# Shaping a nanobody against HNS binding protein

The target is HNS binding protein, or possibly one domain of it: MAKTLKCDVNFGLTIVVNSESEKGLEAARDLARVALKHNPDEAKGEQKFLLEAFASERTTEQLLELIIRKGVRELVREELERELNNDETSTTVGNIKVTFEAREESVPADPDAYLQREV

The starting nanobody is: ELQLVESGGGLVQAGGSLTVSCAASGRISDIFLMGWSRQAPGKERELVAVINFFGVTKYADTVKGRFTISRDNAKNTLYLQMNSLKPEDTAMYYCAASESKFFLFRYWGQGTQVTVSG

The two are predicted to dock like this:
């Protein structure tokens, strides 16, 4: 009779984003807003989700958290399933929970904030 | 895994023009963001031009109106056309790409030197 093992894995990460990557993120946000303004229906699926997230009223930190959460979840799933599936084992990775430490403060949404974005 | 190789750098007189190229080992049409950065000795890298998946572009104020980023998806090549070059444009020019999975410039070339004299 085969054995089935279920485990929970927890570990921490410290991610440092340099200033060039932050500037790249800001540029990508501007480009997403232009793309959605002119061609709102061209993107689909994951690309549309990312464009909308980039164009949103999220802070830079909130957007980085969204991107990093998405990327870490995908990377961990892909690598674990690839490395832990072979002739002897079959592995399925369940829900991957990524949490960020609480922020000191979040600025309340300003209903006019997105109107300040200039083309 | 994407590999990027820059070429086309060289010495050019102030006021002149130069095009640098970035050859990619895979399809670039699906890459969420590509761009050019430059680094002069003793300075931080500066992002000078970016182009997204839909071909929308953005430029640093220091190069706006003088530089043009473009891509050729059939050749998997990114270009930077540099016009009206100034001595302060002297730098190592790097091609960069960001996948949608992580939005960070994960792929960098080794760079091509552009030197503007006079």
């Amino acid at each position: 009779m085969a054995k089935t093992l279920k485990c929970d894995v927890n570990f921490g990460l410290t991610i440092v984003v340099n200033s060039e990557s932050e500037k790249g993120l800001e540029a990508a946000r501007d480009l997403a807003r232009v793309a959605l303004k002119h061609n709102p229906d061209e993107a689909k699926g994951e690309q549309k989700f990312l464009l909308e997230a980039f164009a949103s009223e999220r802070t830079t930190e909130q957007l980085l958290e969204l991107i990093i959460r998405k990327g870490v979840r995908e990377l961990v799933r892909e690598e674990l399933e690839r490395e832990l599936n072979n002739d002897e084992t079959s592995t399925t990775v369940g829900n991957i929970k990524v949490t960020f430490e609480a922020r000191e403060e979040s600025v309340p949404a300003d209903p006019d904030a997105y109107l300040q974005r200039e083309v | 895994e994407l590999q990027l190789v820059e070429s086309g750098g060289g010495l050019v007189q102030a006021g002149g023009s130069l095009t640098v190229s970035c050859a990619a080992s895979g399809r670039i049409s699906d890459i969420f963001l590509m761009g050019w950065s430059r680094q002069a000795p003793g300075k931080e890298r500066e992002l000078v031009a970016v182009i997204n998946f839909f071909g929308v572009t953005k430029y640093a104020d220091t190069v706006k109106g003088r530089f043009t980023i473009s891509r050729d998806n059939a050749k998997n090549t990114l270009y930077l056309q540099m016009n009206s070059l100034k001595p302060e444009d002297t730098a190592m020019y790097y091609c960069a790409a960001s996948e949608s999975k992580f939005f960070l410039f994960r792929y960098w070339g080794q760079g091509t030197q552009v030197t503007v004299s006079g």

The site is mostly helical. The binder's CDR2 loop lies against target Leu31, Val34 and Leu51, while CDR1 meets target Leu50 and Phe54, and CDR3 reaches target Ile67 and Val72. Binder Lys58 and Lys101 form salt bridges with target Asp30 and Glu78, respectively. Numbering is sequential along each chain and follows no antibody scheme.

Structures and outcomes alike come from a model's prediction of the interface, and none is measured. Each candidate edits the incumbent, the best binder so far, and replaces it only by ranking higher.

## CDR3 and the neighbouring loops

Q: Binder Phe105 grazes target Gly24. Rank phenylalanine 105 to leucine against the starting design: which is predicted to bind more strongly?

A: The candidate appears far stronger and becomes the incumbent. Leu105 also only grazes Gly24, but binder Phe102 gains target Ile68, and binder Phe103 trades target Gly24 and Leu25 for Leu50. The smaller side chain may let the loop settle better.

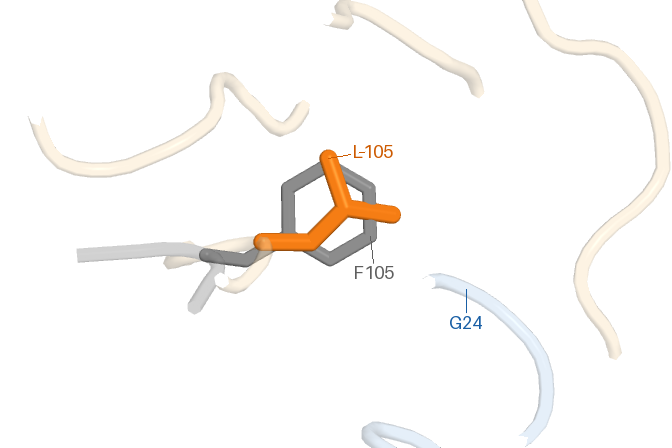
Phenylalanine 105 to leucine beside target Gly24, with the old side chain gray, the new one orange and the target blue. In every panel, a dashed line is a polar contact in that particular model; some don't hold up in repeat predictions, and the text doesn't count them.

Q: Binder Thr57 brushes target Leu31, and binder Leu104 brushes target Ser21, Leu25 and Leu64. Will the target be bound less tightly after threonine 57 to methionine and leucine 104 to alanine?

A: Yes, far less tightly in the prediction, which finds no reliable pose. Alanine may leave a hydrophobic space unfilled, though either edit could be responsible.

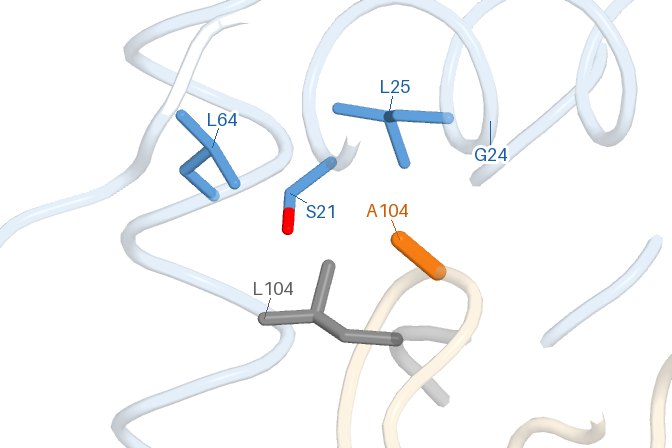
Leucine 104 to alanine, with target Ser21, Leu25 and Leu64.

Q: Binder Phe32 rests on target Phe54, and binder Val50 on target Ala27 and Leu31. Briefly, what do phenylalanine 32 to methionine and valine 50 to phenylalanine do to predicted binding?

A: They impair it greatly, and the binder's placement becomes uncertain. A ring at 50 may crowd the target helix, but losing the ring at 32 could also matter.

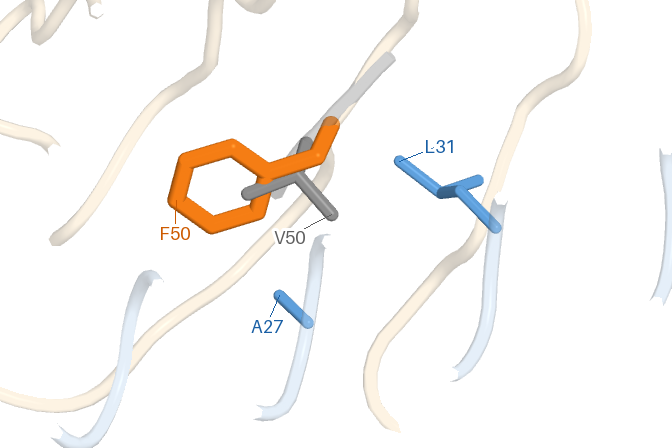
Valine 50 to phenylalanine, with target Ala27 and Leu31.

Q: Is the interaction likely to be reinforced by leucine 104 to isoleucine alone, where the binder lightly touches target Ser21, Leu25 and Leu64?

A: No, it is likely to be severely undermined, and no dependable complex emerges. Isoleucine is as large as leucine but branches closer to the backbone, so shape seems to matter here beyond hydrophobicity.

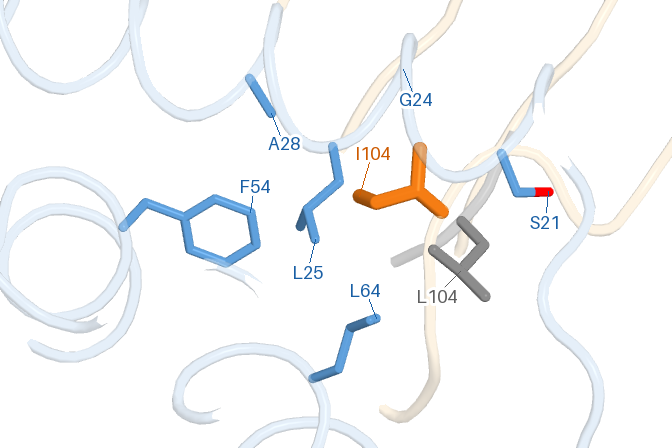
Leucine 104 to isoleucine, with target Ser21, Leu25, Phe54 and Leu64.

Q: Binder Lys101 lies along target Glu74 and Leu75 and pairs with Glu78. Rank lysine 101 to asparagine against the incumbent: which binds more strongly?

A: The incumbent, by a wide predicted margin. The candidate has no trustworthy pose, plausibly because short, neutral asparagine cannot replace the salt bridge.

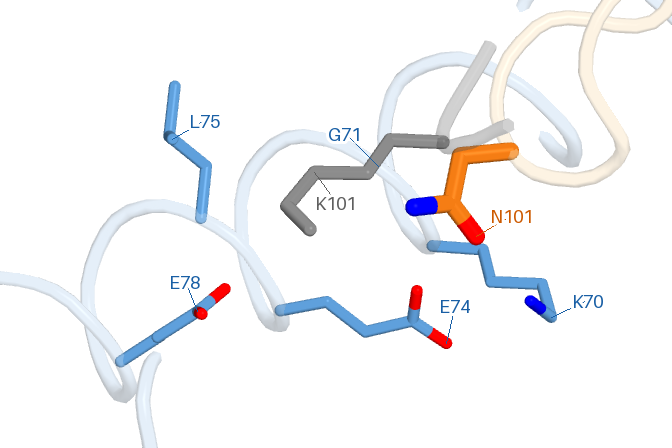
Lysine 101 to asparagine, with target Glu74, Leu75 and Glu78.

## CDR2 and the surface around target Leu31

Q: Binder Val56 contacts target Leu31, Val34 and Ala35, while binder Ser98 has no steady partner. Will binding be less tight after valine 56 to leucine and serine 98 to glycine?

A: Yes, it is predicted to loosen. Leu56 keeps target Val34 and Ala35 but loses Leu31, as does binder Val50. Glycine may make CDR3 too flexible, although this pair cannot isolate the cause.

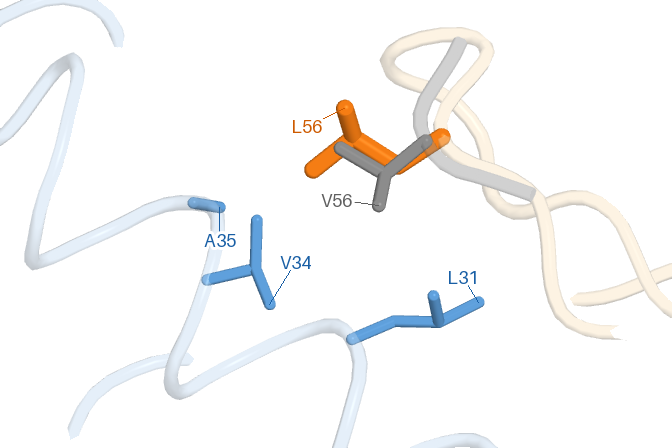
Valine 56 to leucine, with target Leu31, Val34 and Ala35.

Q: Binder Phe53 sits against target Gln47 and Leu51, and binder Thr57 skims target Leu31. Briefly, how do phenylalanine 53 to leucine and threonine 57 to arginine affect binding?

A: They have no clear predicted effect, so the incumbent stays. Leu53 retains only target Gln47, and Arg57 still skims Leu31. Both positions seem to allow some variation, unless the edits offset each other.

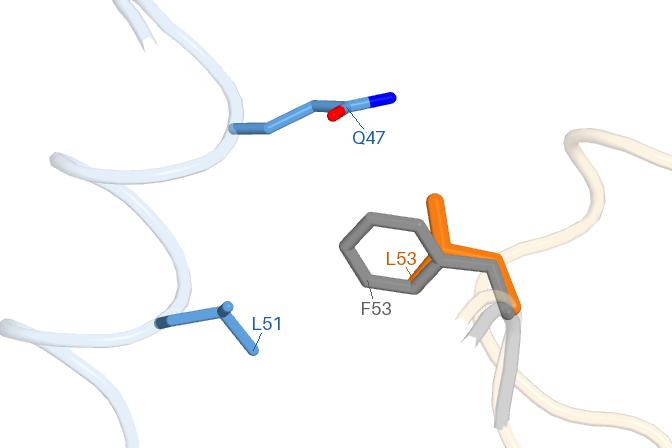
Phenylalanine 53 to leucine, with target Gln47 and Leu51.

Q: Binder Val56 meets target Leu31, Val34 and Ala35, and binder Leu104 grazes target Ser21, Leu25 and Leu64. Are valine 56 to leucine and leucine 104 to valine likely to reinforce the interaction?

A: No, they are expected to undermine it badly. Leu56 again holds target Val34 and Ala35, while Val104 just reaches Ser21. Given the isoleucine result, a short, early-branching residue at 104 is the likelier cause.

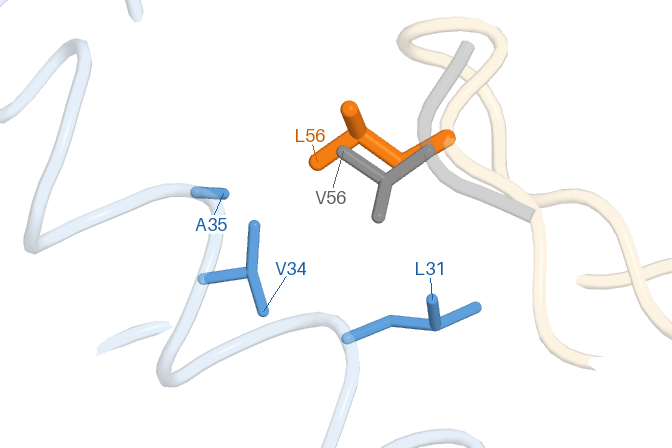
Valine 56 to leucine in this candidate, beside target Leu31, Val34 and Ala35.

Q: Binder Asn52 contacts target Leu31, and binder Phe103 contacts target Leu50 and Ile67. Which binds more strongly, the incumbent or a candidate with asparagine 52 to threonine and phenylalanine 103 to isoleucine?

A: The incumbent is predicted to be far stronger, and the candidate cannot be placed reliably. Both new residues branch near the backbone and might disturb their loops, but their separate effects are unknown.

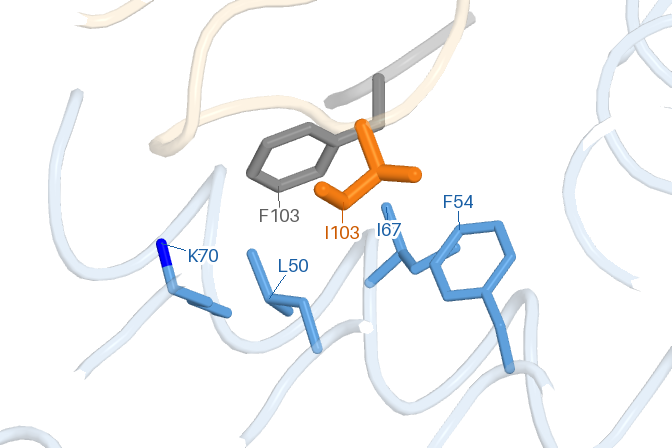
Phenylalanine 103 to isoleucine, with target Leu50, Phe54 and Ile67.

Q: Binder Leu33 rests on target Ala28, and binder Leu104 brushes target Ser21, Leu25 and Leu64. Will the target be held less tightly after leucine 33 to tyrosine and leucine 104 to valine?

A: Yes, much less tightly as modelled, with no convincing pose. Tyrosine may be too bulky against the helix, though the edit at 104 could suffice.

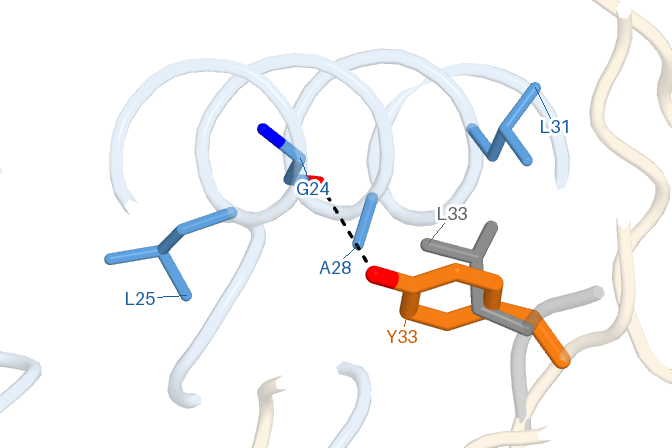
Leucine 33 to tyrosine, with target Gly24, Leu25, Ala28 and Leu31.

Q: Binder Ile51 grazes target Leu31, and binder Phe54 lies against target Glu42, Ala43 and Leu51. Briefly, what do isoleucine 51 to valine and phenylalanine 54 to tryptophan mean for binding?

A: They sharply impair predicted binding and leave the pose unresolved. Tryptophan may not fit beside the target loop, or valine may weaken the support beneath CDR2.

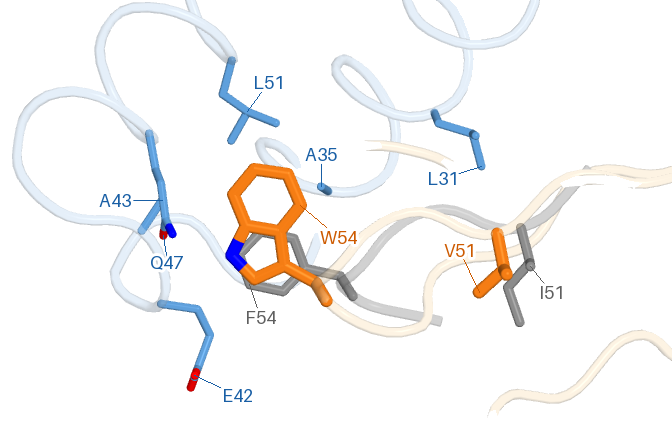
Phenylalanine 54 to tryptophan and isoleucine 51 to valine, with target Leu31, Glu42, Ala43 and Leu51.

Q: Binder Val50 faces target Ala27 and Leu31. Is valine 50 to tryptophan likely to reinforce the interaction?

A: No, it is expected to undermine it greatly, and no credible pose remains. Together with the earlier phenylalanine, this single edit suggests too little room for an aromatic ring.

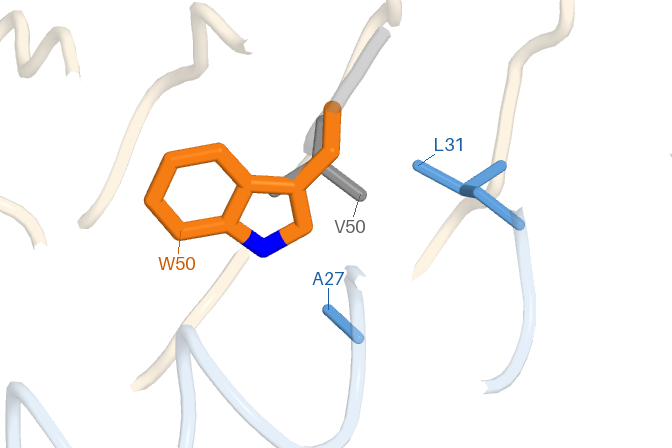
Valine 50 to tryptophan, with target Ala27 and Leu31.

## The acidic patch and the hydrophobic face

Q: Binder Lys101 touches target Glu74 and Leu75 and bridges to Glu78. Rank lysine 101 to glutamine against the incumbent: which binds more strongly?

A: The prediction heavily favors the incumbent and gives the candidate no firm placement. Glutamine is longer than asparagine but also neutral, which points to lost charge as their shared problem.

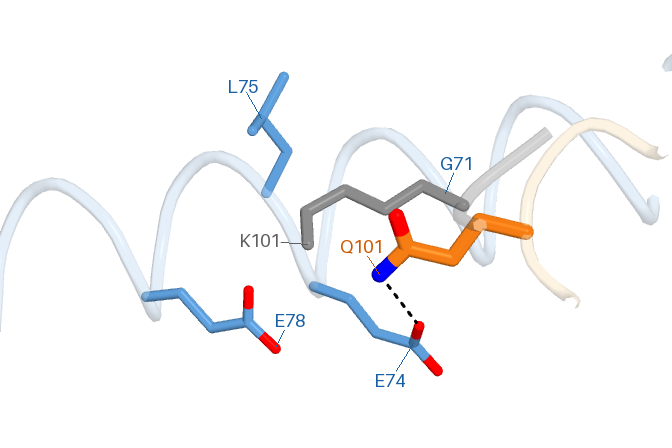
Lysine 101 to glutamine, with target Glu74, Leu75 and Glu78.

Q: Binder Val56 touches target Leu31, Val34 and Ala35, while binder Glu99 makes no lasting target contact. Will binding be less tight after valine 56 to leucine and glutamate 99 to aspartate?

A: No, it is predicted to tighten, and both edits join the incumbent. Leu56 contacts target Val34 and Ala35, and Asp99 stays off the target. Binder Phe32 gains target Ala28, and binder Trp108 meets target Glu20. Since Leu56 also appears in poorer candidates, its accompanying edit seems decisive, perhaps through the shape of CDR3.

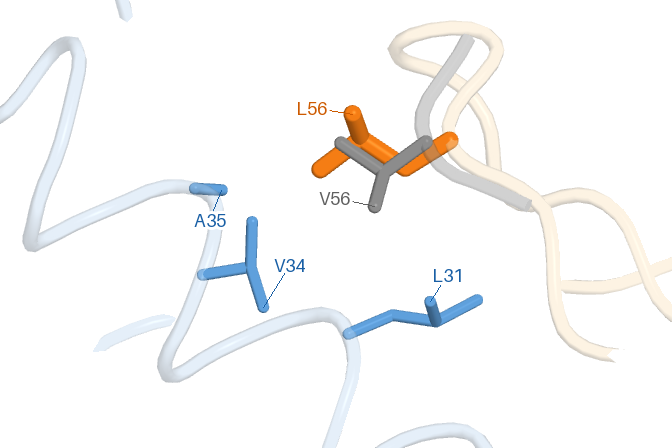
Valine 56 to leucine, shown against target Leu31, Val34 and Ala35.

Q: Binder Phe54 now contacts target Ala35, Glu42, Ala43 and Leu51, and binder Leu105 has a backbone hydrogen bond to target Ser21. Briefly, how do phenylalanine 54 to leucine and leucine 105 to isoleucine affect binding?

A: They improve predicted binding, and both are carried forward. Leu54 keeps only target Glu42, and Ile105 merely brushes target Ser21 and Gly24. The benefit may lie with their neighbours: binder Phe53 gains target Ala43, and binder Leu104 settles against target Leu64 and Ile67.

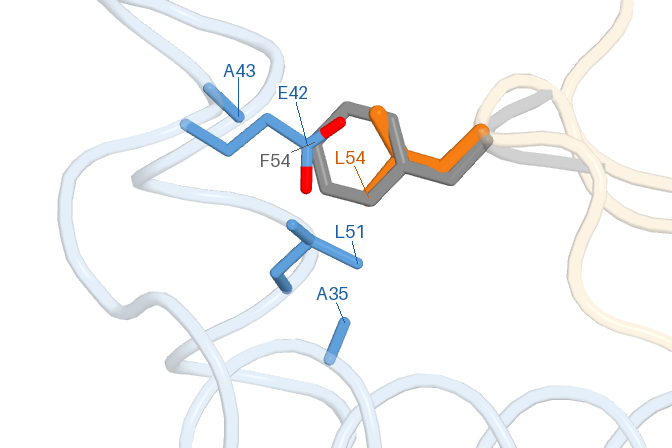
Phenylalanine 54 to leucine, with target Ala35, Glu42, Ala43 and Leu51.

Q: Binder Phe32 contacts target Ala28, Leu50 and Phe54, and binder Phe103 shares Leu50. Are phenylalanine 32 to tryptophan and phenylalanine 103 to proline likely to reinforce the interaction?

A: No, it is likely left about as it is, and the incumbent stays. Trp32 spans target Gln47, Leu50, Leu51 and Phe54, while Pro103 meets target Leu50, Phe54 and Ile67. The larger residue may compensate for the smaller on this shared patch.

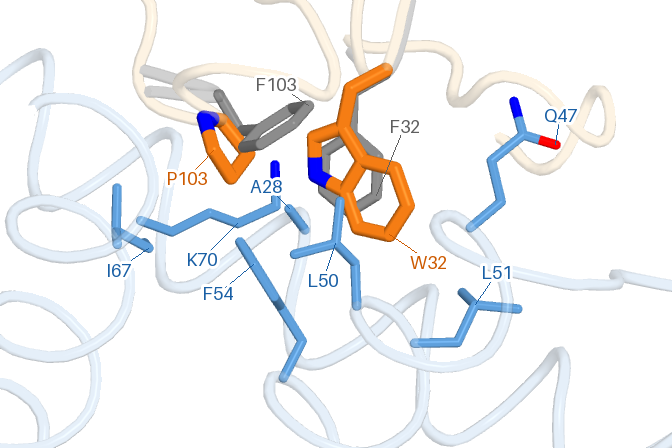
Phenylalanine 32 to tryptophan and phenylalanine 103 to proline, with target Gln47, Leu50, Phe54 and Ile67.

Q: Binder Ser100 has no steady target contact, and binder Lys101 pairs with target Glu78. Rank serine 100 to leucine plus lysine 101 to arginine against the incumbent: which binds more strongly?

A: The incumbent is predicted to be stronger. Yet Leu100 reaches target Gln47 and Leu50, and Arg101 forms salt bridges with target Glu74 and Glu78. These contacts do not explain the decline, though losses elsewhere, such as binder Phe103 leaving target Leu50, may contribute.

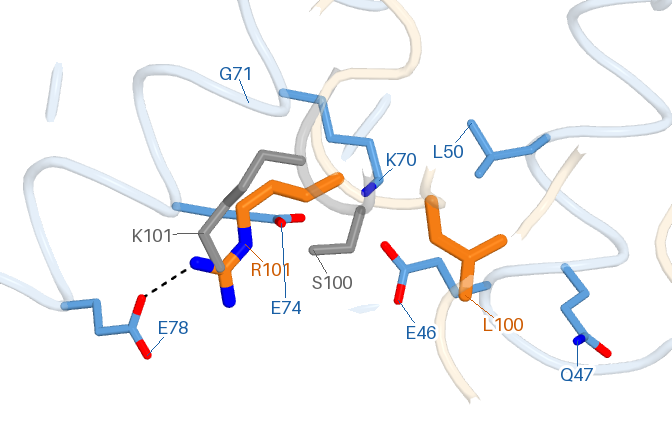
Serine 100 to leucine and lysine 101 to arginine, with target Gln47, Leu50, Glu74 and Glu78.

## The whole interface

The best design overall is: ELQLVESGGGLVQAGGSLTVSCAASGRISDIFLMGWSRQAPGKERELVAVINFLGLTKYADTVKGRFTISRDNAKNTLYLQMNSLKPEDTAMYYCAASDSKFFLIRYWGQGTQVTVSG

It differs from the start by Leu54, Leu56, Asp99 and Ile105. Its interface is modelled with confidence, and its predicted binding is far better.

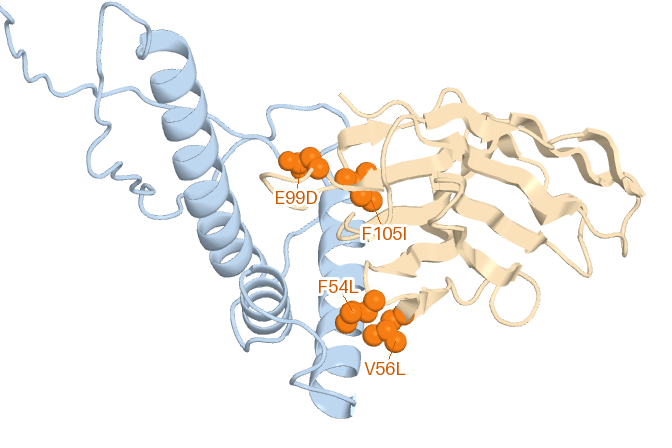
The final complex, with the target pale blue, the binder pale orange and the changed side chains as orange spheres.

The predictions favor a fitted hydrophobic surface flanked by positive charges. Binder Phe32 and Phe103 cover target Leu50, binder Phe102 lies on target Ile68, Gly71 and Val72, and binder Leu104 meets target Leu25, Leu64 and Ile67. Lysine is preferred at 101, opposite target Glu78. Binder Lys58 pairs with target Asp30, although neither it nor Phe102 is tested by an edit.

Aliphatic side chains suit binder positions 50, 54, 56 and 105, with the gains at 54 and 56 seen only in paired edits. The rings at 53 and 103 appear replaceable in certain combinations. The predictions disfavor aromatic bulk at 50, neutral amides at 101, and shorter or early-branching residues at 104. Less certainly, they also argue against large rings at binder positions 33 and 54 and glycine at 98.